User: The surface this binder covers is a patch of helices, strands and loops on a rhodanese domain-containing protein from flowering plants (Mesangiospermae).

The target, possibly one domain of the protein, is: MAEASADAVVTIDVYKAKDLIHSGHRYIDVRTTEEFKKGHLDVENIVNIPYMFITPEGRSKNPQFLEQVSSAFSKDDSLVVGCQSGVRSTYATTDLQSAGFIHVSNMGGGYAAWIENGFGVKKPQEEMEQDEL

The starting 71-residue minibinder is: SEHDELLMEAMADFIRNQREPGSEALAEEFKRLWRARDRRRLREFLRRLRELYPNDPEMQVFLRILERRIQ

Predicted starting complex, target first:
């Protein structure tokens, strides 16, 4: 028997991701809260759990990422994970697989590719300043 | 379009998040070129970004998407 391979992240394109989410997979947006608020996938029951924090001082990993995912999902849940480009979510997917999540896929190209393909996006509701005149 | 503005903002945020001297100015230059539809200068700008960040996998993803968009 040939030598065993290393763990591999399953990365799917945005078309496959859209199909999986439509069929019942949950989507986890692992971008920062600031990125999420500027726009995100228009999919049901989206959850934002940052994998990393980005501050003026630099980038740091969210130490509660696995706890926060485990609080929201069971390890048997079917999940698609995405970020801006698909790179942070590759790391997030690796961490989830190592923690026992067995049905996790990474969305390749991330939010940028989702936008580029013209798929649905949603922005947080913004209250416009209103003059009564 | 709304999707074009969202893509521009995502790229601008990515540039700012490099957290280096000049990142904010670079992001604003990108936004100006994108909004002006200045394809020639935008292609030159993208080449400059590739040279500045040749080993950044996130940059490679964004560059591929943007280059396809502005062919």
């Amino acid at each position: 028997m040939a030598e065993a391979s290393a763990d591999a992240v399953v990365t799917i394109d945005v078309y496959k991701a859209k199909d999986l989410i439509h069929s019942g997979h949950r989507y986890i947006d692992v971008r920062t809260t600031e990125e999420f608020k500027k726009g995100h996938l228009d999919v049901e029951n989206i959850v934002n759990i940052p994998y990393m924090f980005i501050t003026p001082e630099g980038r740091s990993k969210n130490p509660q990422f696995l706890e926060q995912v485990s609080s929201a999902f069971s390890k048997d849940d079917s999940l698609v994970v995405g970020c801006q480009s698909g790179v942070r979510s590759t790391y997030a997917t690796t961490d989830l697989q190592s923690a026992g999540f067995i049905h996790v896929s990474n969305m390749g190209g991330g939010y940028a590719a989702w936008i580029e393909n013209g798929f649905g996006v949603k922005k947080p509701q913004e209250e416009m300043e209103q003059d009564e005149l | 379009s709304e999707h074009d503005e969202l893509l521009m903002e995502a790229m601008a945020d990515f540039i700012r998040n490099q957290r280096e001297p000049g990142s904010e100015a670079l992001a604003e230059e990108f936004k100006r070129l994108w909004r002006a539809r200045d394809r020639r200068r935008l292609r030159e700008f993208l080449r400059r970004l590739r040279e500045l960040y040749p080993n950044d996998p996130e940059m490679q993803v964004f560059l591929r998407i943007l280059e396809r968009r502005i062919q």

How do they meet?

Expert: Binder helix 1 runs past target K123, I115, K38 and I54, while helix 4 lies against target Q84, S85, V87 and A112. Every structure and binding outcome here is a computer prediction, not a measurement. Each candidate carries substitutions in the binder and is compared with the parent, the best design so far.

User: What happens with L6K, E58Y and R68Q?

Expert: The modelled interaction gets much weaker, and no reliable pose emerges. In the parent, L6 rests on target I115 and V121, while E58 and R68 form salt bridges with target R59 and E116. The candidate puts charge on a greasy patch and removes both bridges, any of which could matter.

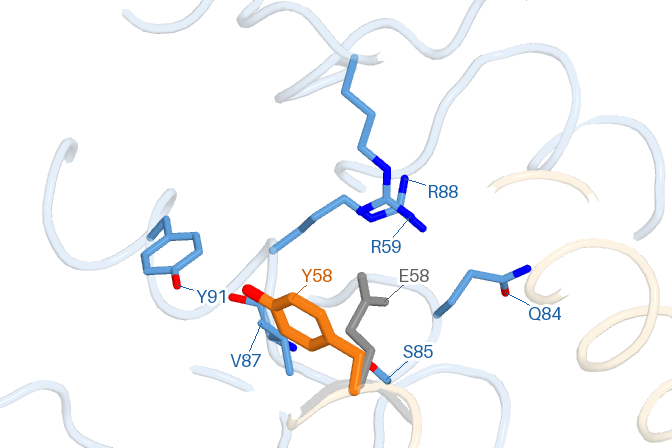
E58Y, overlaid on the parent's pose near target R59, S85 and V87, with the old side chain gray, the new one orange and target residues blue. Dashes in these pictures mark polar contacts in a single prediction; the text goes by what most predictions agree on, which may be fewer bonds.

User: And H3L, L6Q, L7F and D13Y, all in helix 1?

Expert: They weaken the modelled interaction sharply, leaving the binder's placement uncertain. The parent's H3 hydrogen-bonds to the backbone of target F119, L6 and L7 supply nonpolar packing, and D13 pairs with target K38. Leucine's side chain cannot hydrogen-bond and tyrosine lacks aspartate's charge, but no single cause can be separated out.

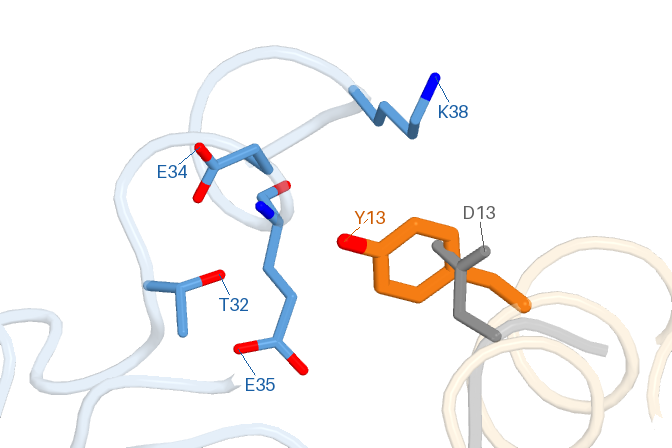
D13Y beside target E34, E35 and K38.

User: How about D4S with E5R?

Expert: The modelled interaction stays about the same, so the parent stands. Neither original residue touches the target steadily, and S4 doesn't either. R5 lands near the like charge of target K123, and binder R68 loses its bridge to target E116, apparently at little net cost.

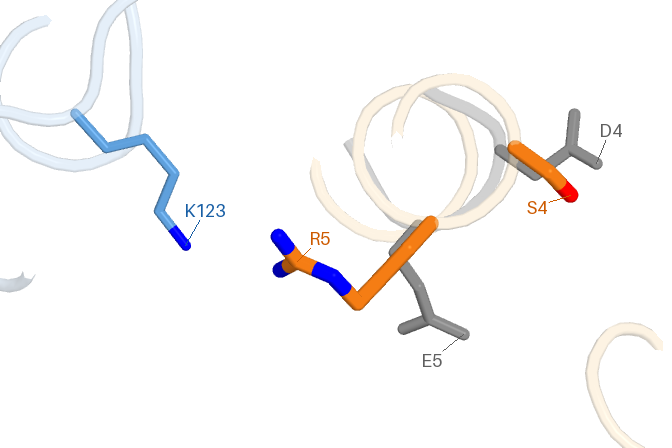
D4S and E5R, with target K123.

User: What do F62R and R69H do in helix 4?

Expert: The result is a far weaker modelled interaction with no dependable pose. The parent's F62 packs against target Q84 and A112, whereas R69 only grazes target E116. Replacing a packed aromatic ring with a charged side chain is the likelier problem.

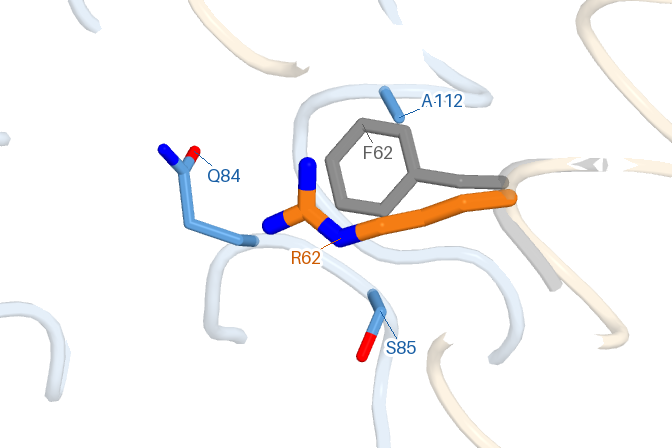
F62R, superimposed on the parent's pose by target Q84, S85 and A112.

User: Suppose the substitutions are H3L, E58L, F62M and I65Q.

Expert: The modelled interaction weakens greatly, and the binder finds no convincing position. The parent's H3 hydrogen bond and E58 salt bridge cannot be made by leucines. The F62 ring goes too, and polar glutamine replaces I65, which lies on target A112, A113 and E116.

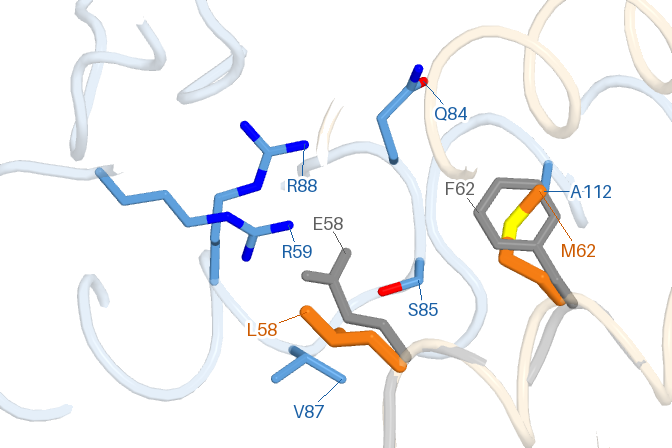
E58L and F62M, placed on the parent's pose near target R59, Q84 and A112.

User: What about H3R, F62Q and R69E?

Expert: This candidate has a weaker modelled interaction. R3 hydrogen-bonds to the backbone of target E116 instead of F119. Q62 hydrogen-bonds to target Q84 but leaves A112, as does binder L7, which shifts to target I115. E69 brings a like charge near target E116. The new bonds seemingly fail to offset the lost packing and possible repulsion.

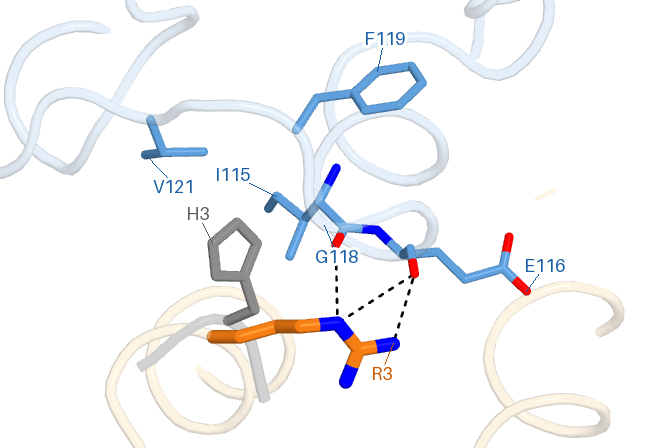
H3R among target I115, E116 and F119.

User: Where do R19M and E58R lead?

Expert: To a much weaker modelled interaction, without a trustworthy pose. The parent's loop residue R19 hydrogen-bonds to the backbone of target T55, which methionine's side chain cannot mimic. E58R turns the partner of target R59 into another positive charge, plausibly replacing attraction with repulsion.

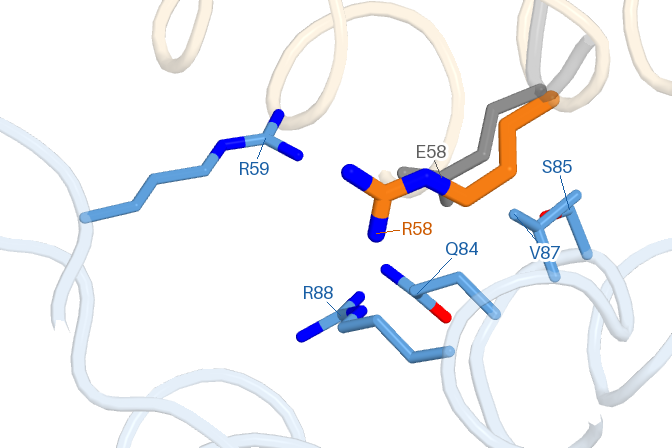
E58R, overlaid on the parent's pose near target R59 and R88.

User: And A10Q with E58Q?

Expert: The modelled interaction is far weaker, and the pose is unresolved. Glutamine keeps the shape of E58 but lacks the charge that pairs with target R59. A10 only brushes target Q84, so a longer side chain there might also crowd the interface.

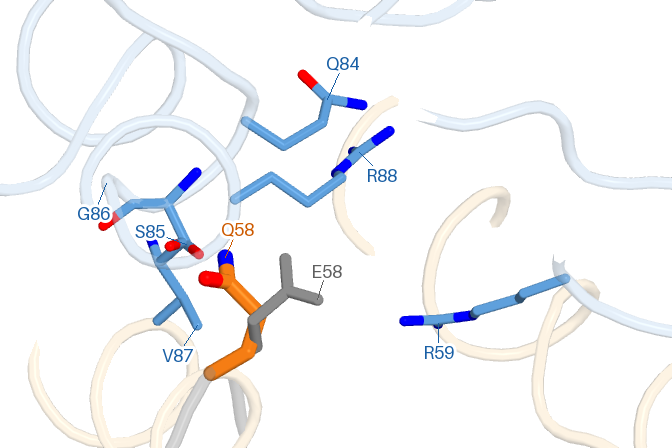
E58Q, set on the parent's pose beside target R59 and S85.

User: How do E5R and A10T fare?

Expert: The modelled interaction gets stronger, and this candidate becomes the parent. T10 lightly touches target Y111 and I115 as well as Q84, and binder L6 gains packing on target Y111. R5 again sits near target K123. Since E5R made little difference alongside D4S, threonine filling spare room is a reasonable guess, though it is never tested alone.

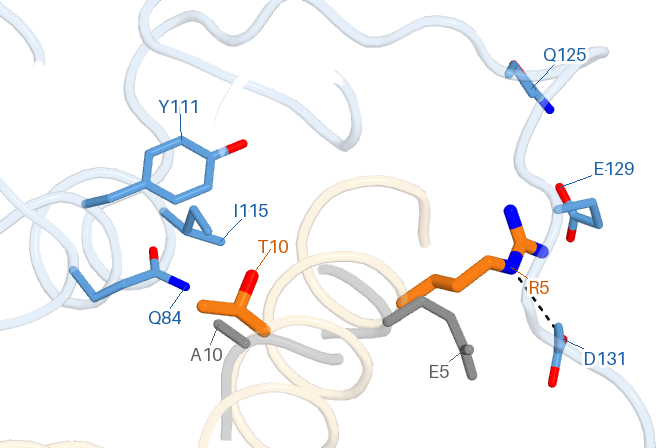
A10T and E5R, with target Q84, Y111 and I115.

User: What comes of R5A, L6E, D13F and R69K?

Expert: A large weakening of the modelled interaction, with no settled pose. The parent's L6 nestles among target Y111, I115, V121 and K123, a mostly nonpolar setting that should suit glutamate poorly. D13F also removes the charge paired with target K38.

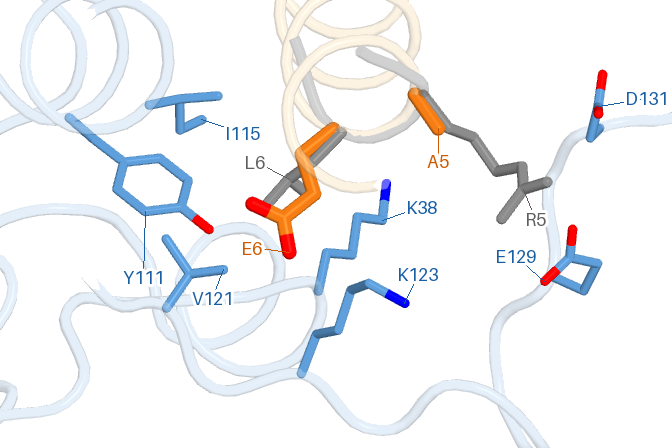
L6E and R5A, superimposed on the parent's pose near target I115, V121 and K123.

User: What about H3N, D4S, Q18R and V61A?

Expert: Together they strengthen the modelled interaction, and all are carried forward. N3 and A61 actually touch the target less than their predecessors, S4 makes no steady contact, and R18 approaches the like charge of target R59. Elsewhere, binder T10 now packs on target Y111 in place of L6, and F14 on target Q84. Smaller side chains may let the helices reseat, but the contacts single out no cause.

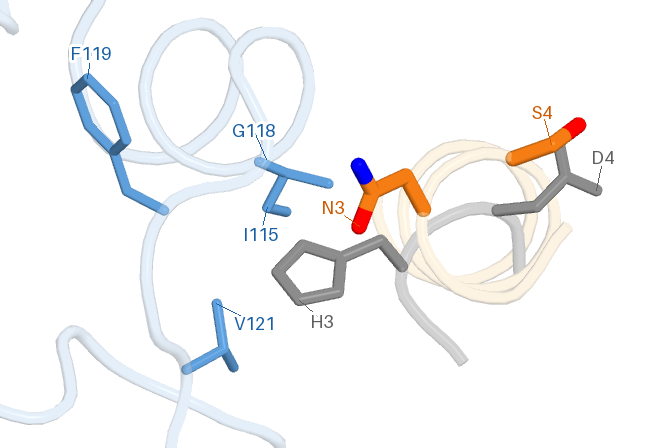
H3N and D4S, with target I115, G118 and F119.

User: And L6A, D13F and A61E?

Expert: The modelled interaction becomes much weaker, and no pose is credible. Alanine has less reach than L6 toward target I115 and V121, and phenylalanine cannot keep the salt bridge to target K38. A61E also puts a longer, charged residue beside target S85 and V87.

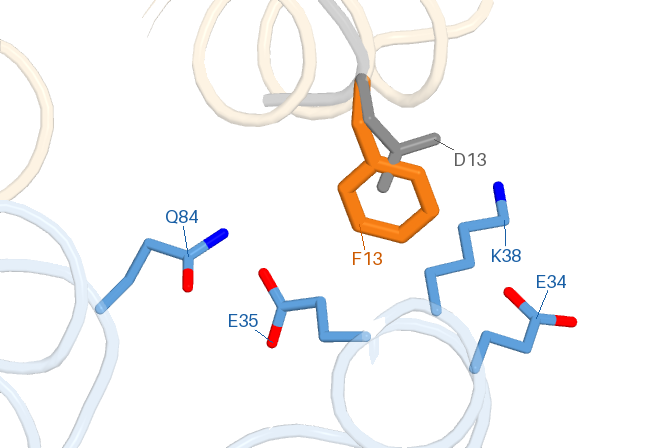
D13F, placed on the parent's pose by target E35 and K38.

User: How does a candidate with P57L, E58Q and F62R do?

Expert: Its modelled interaction is far weaker, with the placement in doubt. In this parent, P57 lies on target V87, E58 bridges to both target R59 and R88, and F62 covers target Q84 and A112. All these footholds on helix 4 change at once.

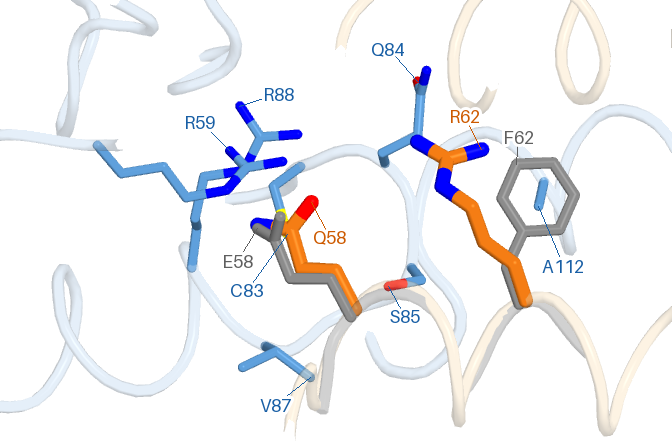
E58Q and F62R, overlaid on the parent's pose near target R59, R88 and A112.

User: What if the pair is R19Q and E58Q?

Expert: That weakens the modelled interaction severely and yields no firm pose. The parent's R19 pairs with target E34, and E58 with the target arginines, so neutral glutamines remove salt bridges at both sites. Every replacement of E58 fits a need for negative charge, although each comes with other substitutions.

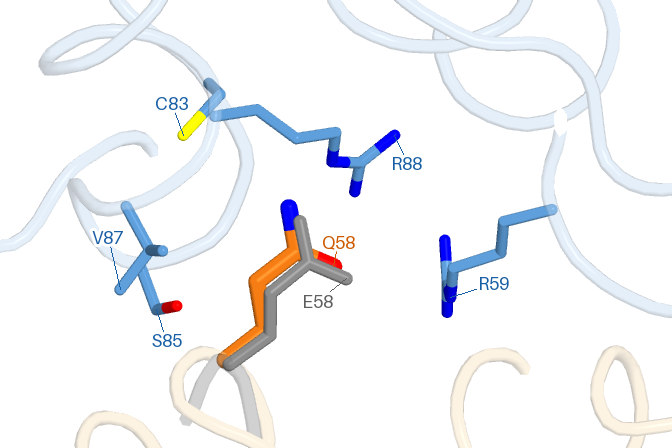
E58Q, set on the parent's pose near target R59, V87 and R88.

User: And F14I, R19L and A61V?

Expert: The modelled interaction gets much weaker. I14 merely skims target Q84, where the ring packed. L19 lies on target I54, T55 and G58 but cannot bridge to E34. V61 packs on target S85, while binder T10 loses target Y111. New polar contacts appear, including binder E2 with target K123, but they seem not to compensate.

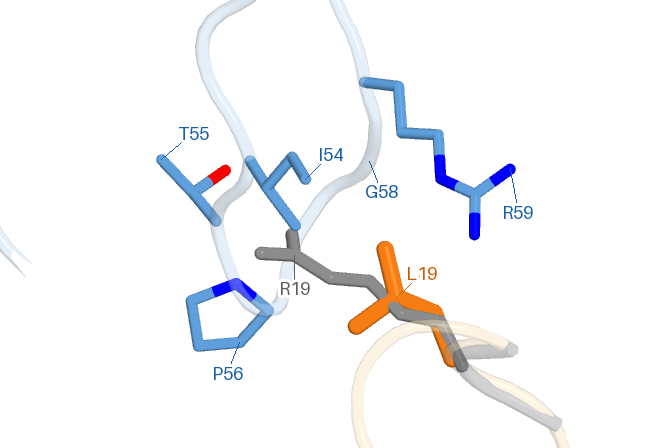
R19L near target I54, T55 and G58, with the parent laid onto the candidate's pose.

User: What do L6V, E20T and E51R give?

Expert: A stronger modelled interaction, making this the new parent. V6 stays on target I115 and trades V121 for K123, preserving a nonpolar contact. Positions 20 and 51 have no steady target contact before or after, and binder R19 leaves target I54. These contacts don't explain the gain.

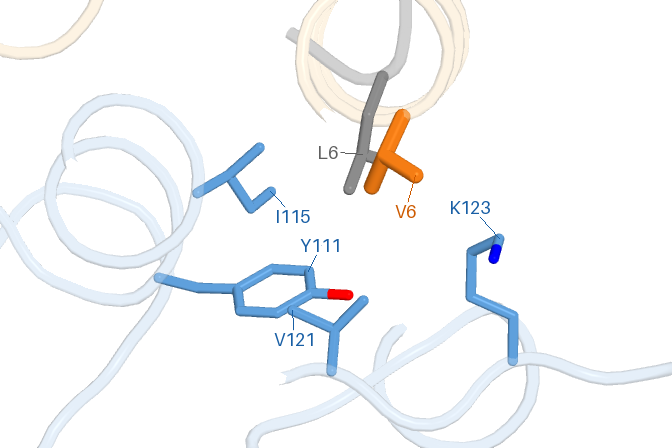
L6V among target I115, V121 and K123.

User: How about V6I, L7F, F14Q and D56M?

Expert: The modelled interaction weakens markedly, by a large margin, and the pose is unreliable. The parent's V6 and L7 both lie on target I115, where larger residues might crowd each other. F14Q removes the ring against target Q84, while D56 has no steady target contact to lose.

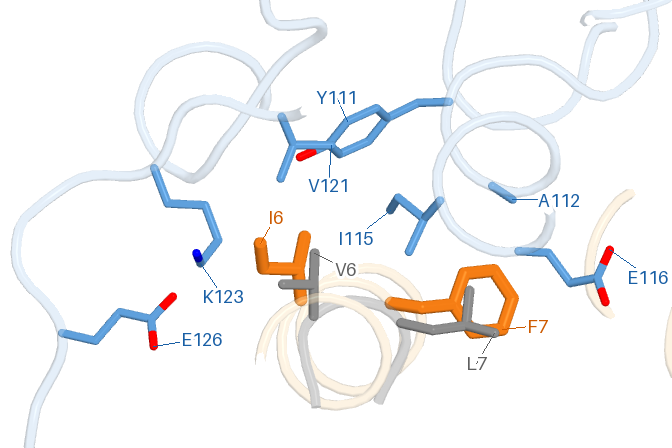
L7F and V6I, superimposed on the parent's pose near target I115 and E116.

User: And N17Q with I70V?

Expert: The modelled interaction grows stronger, and both are kept. N17 hardly reaches target E35 and I54, whereas Q17, one carbon longer, hydrogen-bonds to E35 and packs on I54. Binder N3 also gains a hydrogen bond to the backbone of target F119. Position 70 stays clear of the target, so glutamine's reach is the likelier explanation.

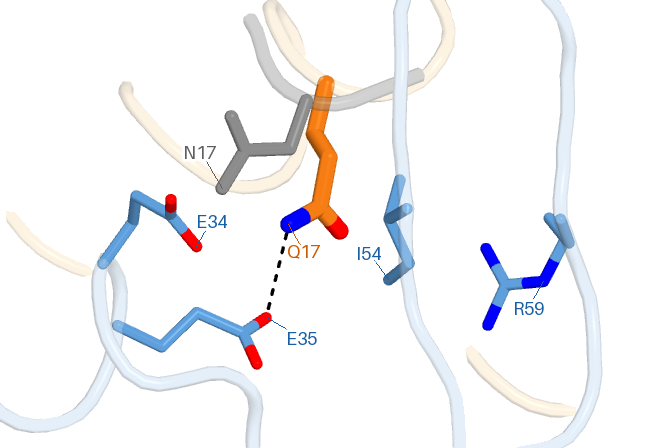
N17Q beside target E35 and I54.

User: Which design is best overall?

Expert: The one just described, with a confidently predicted interface and a far stronger modelled interaction than the start. It carries H3N, D4S, E5R, L6V, A10T, N17Q, Q18R, E20T, E51R, V61A and I70V.

Its sequence is: SENSRVLMETMADFIRQRRTPGSEALAEEFKRLWRARDRRRLREFLRRLRRLYPNDPEMQAFLRILERRVQ

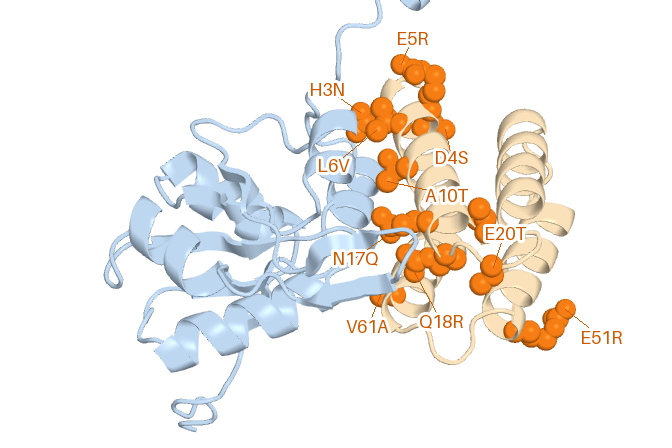
The whole final complex, with the target pale blue, the binder pale orange and side chains that differ from the start as orange spheres.

User: What does this target want from a binder?

Expert: On helix 4, the predictions favor an acid at 58 facing target R59 and R88, an aromatic ring at 62 on target Q84 and A112, and nonpolar packing at 57 and 65, with a small residue at 61.

On helix 1, they favor aliphatic residues at 6 and 7 on target I115, threonine at 10 against target Y111, an acid at 13 for target K38, and phenylalanine at 14 on target Q84. Asparagine at 3 suits the target backbone near F119, glutamine at 17 reaches target E35, and the following loop retains arginine at 19.

They disfavor neutralizing or reversing the charge at 58, putting charged or polar residues at 6 or 62, and swapping D13 for an aromatic. Because substitutions come in groups, each of these preferences remains an inference.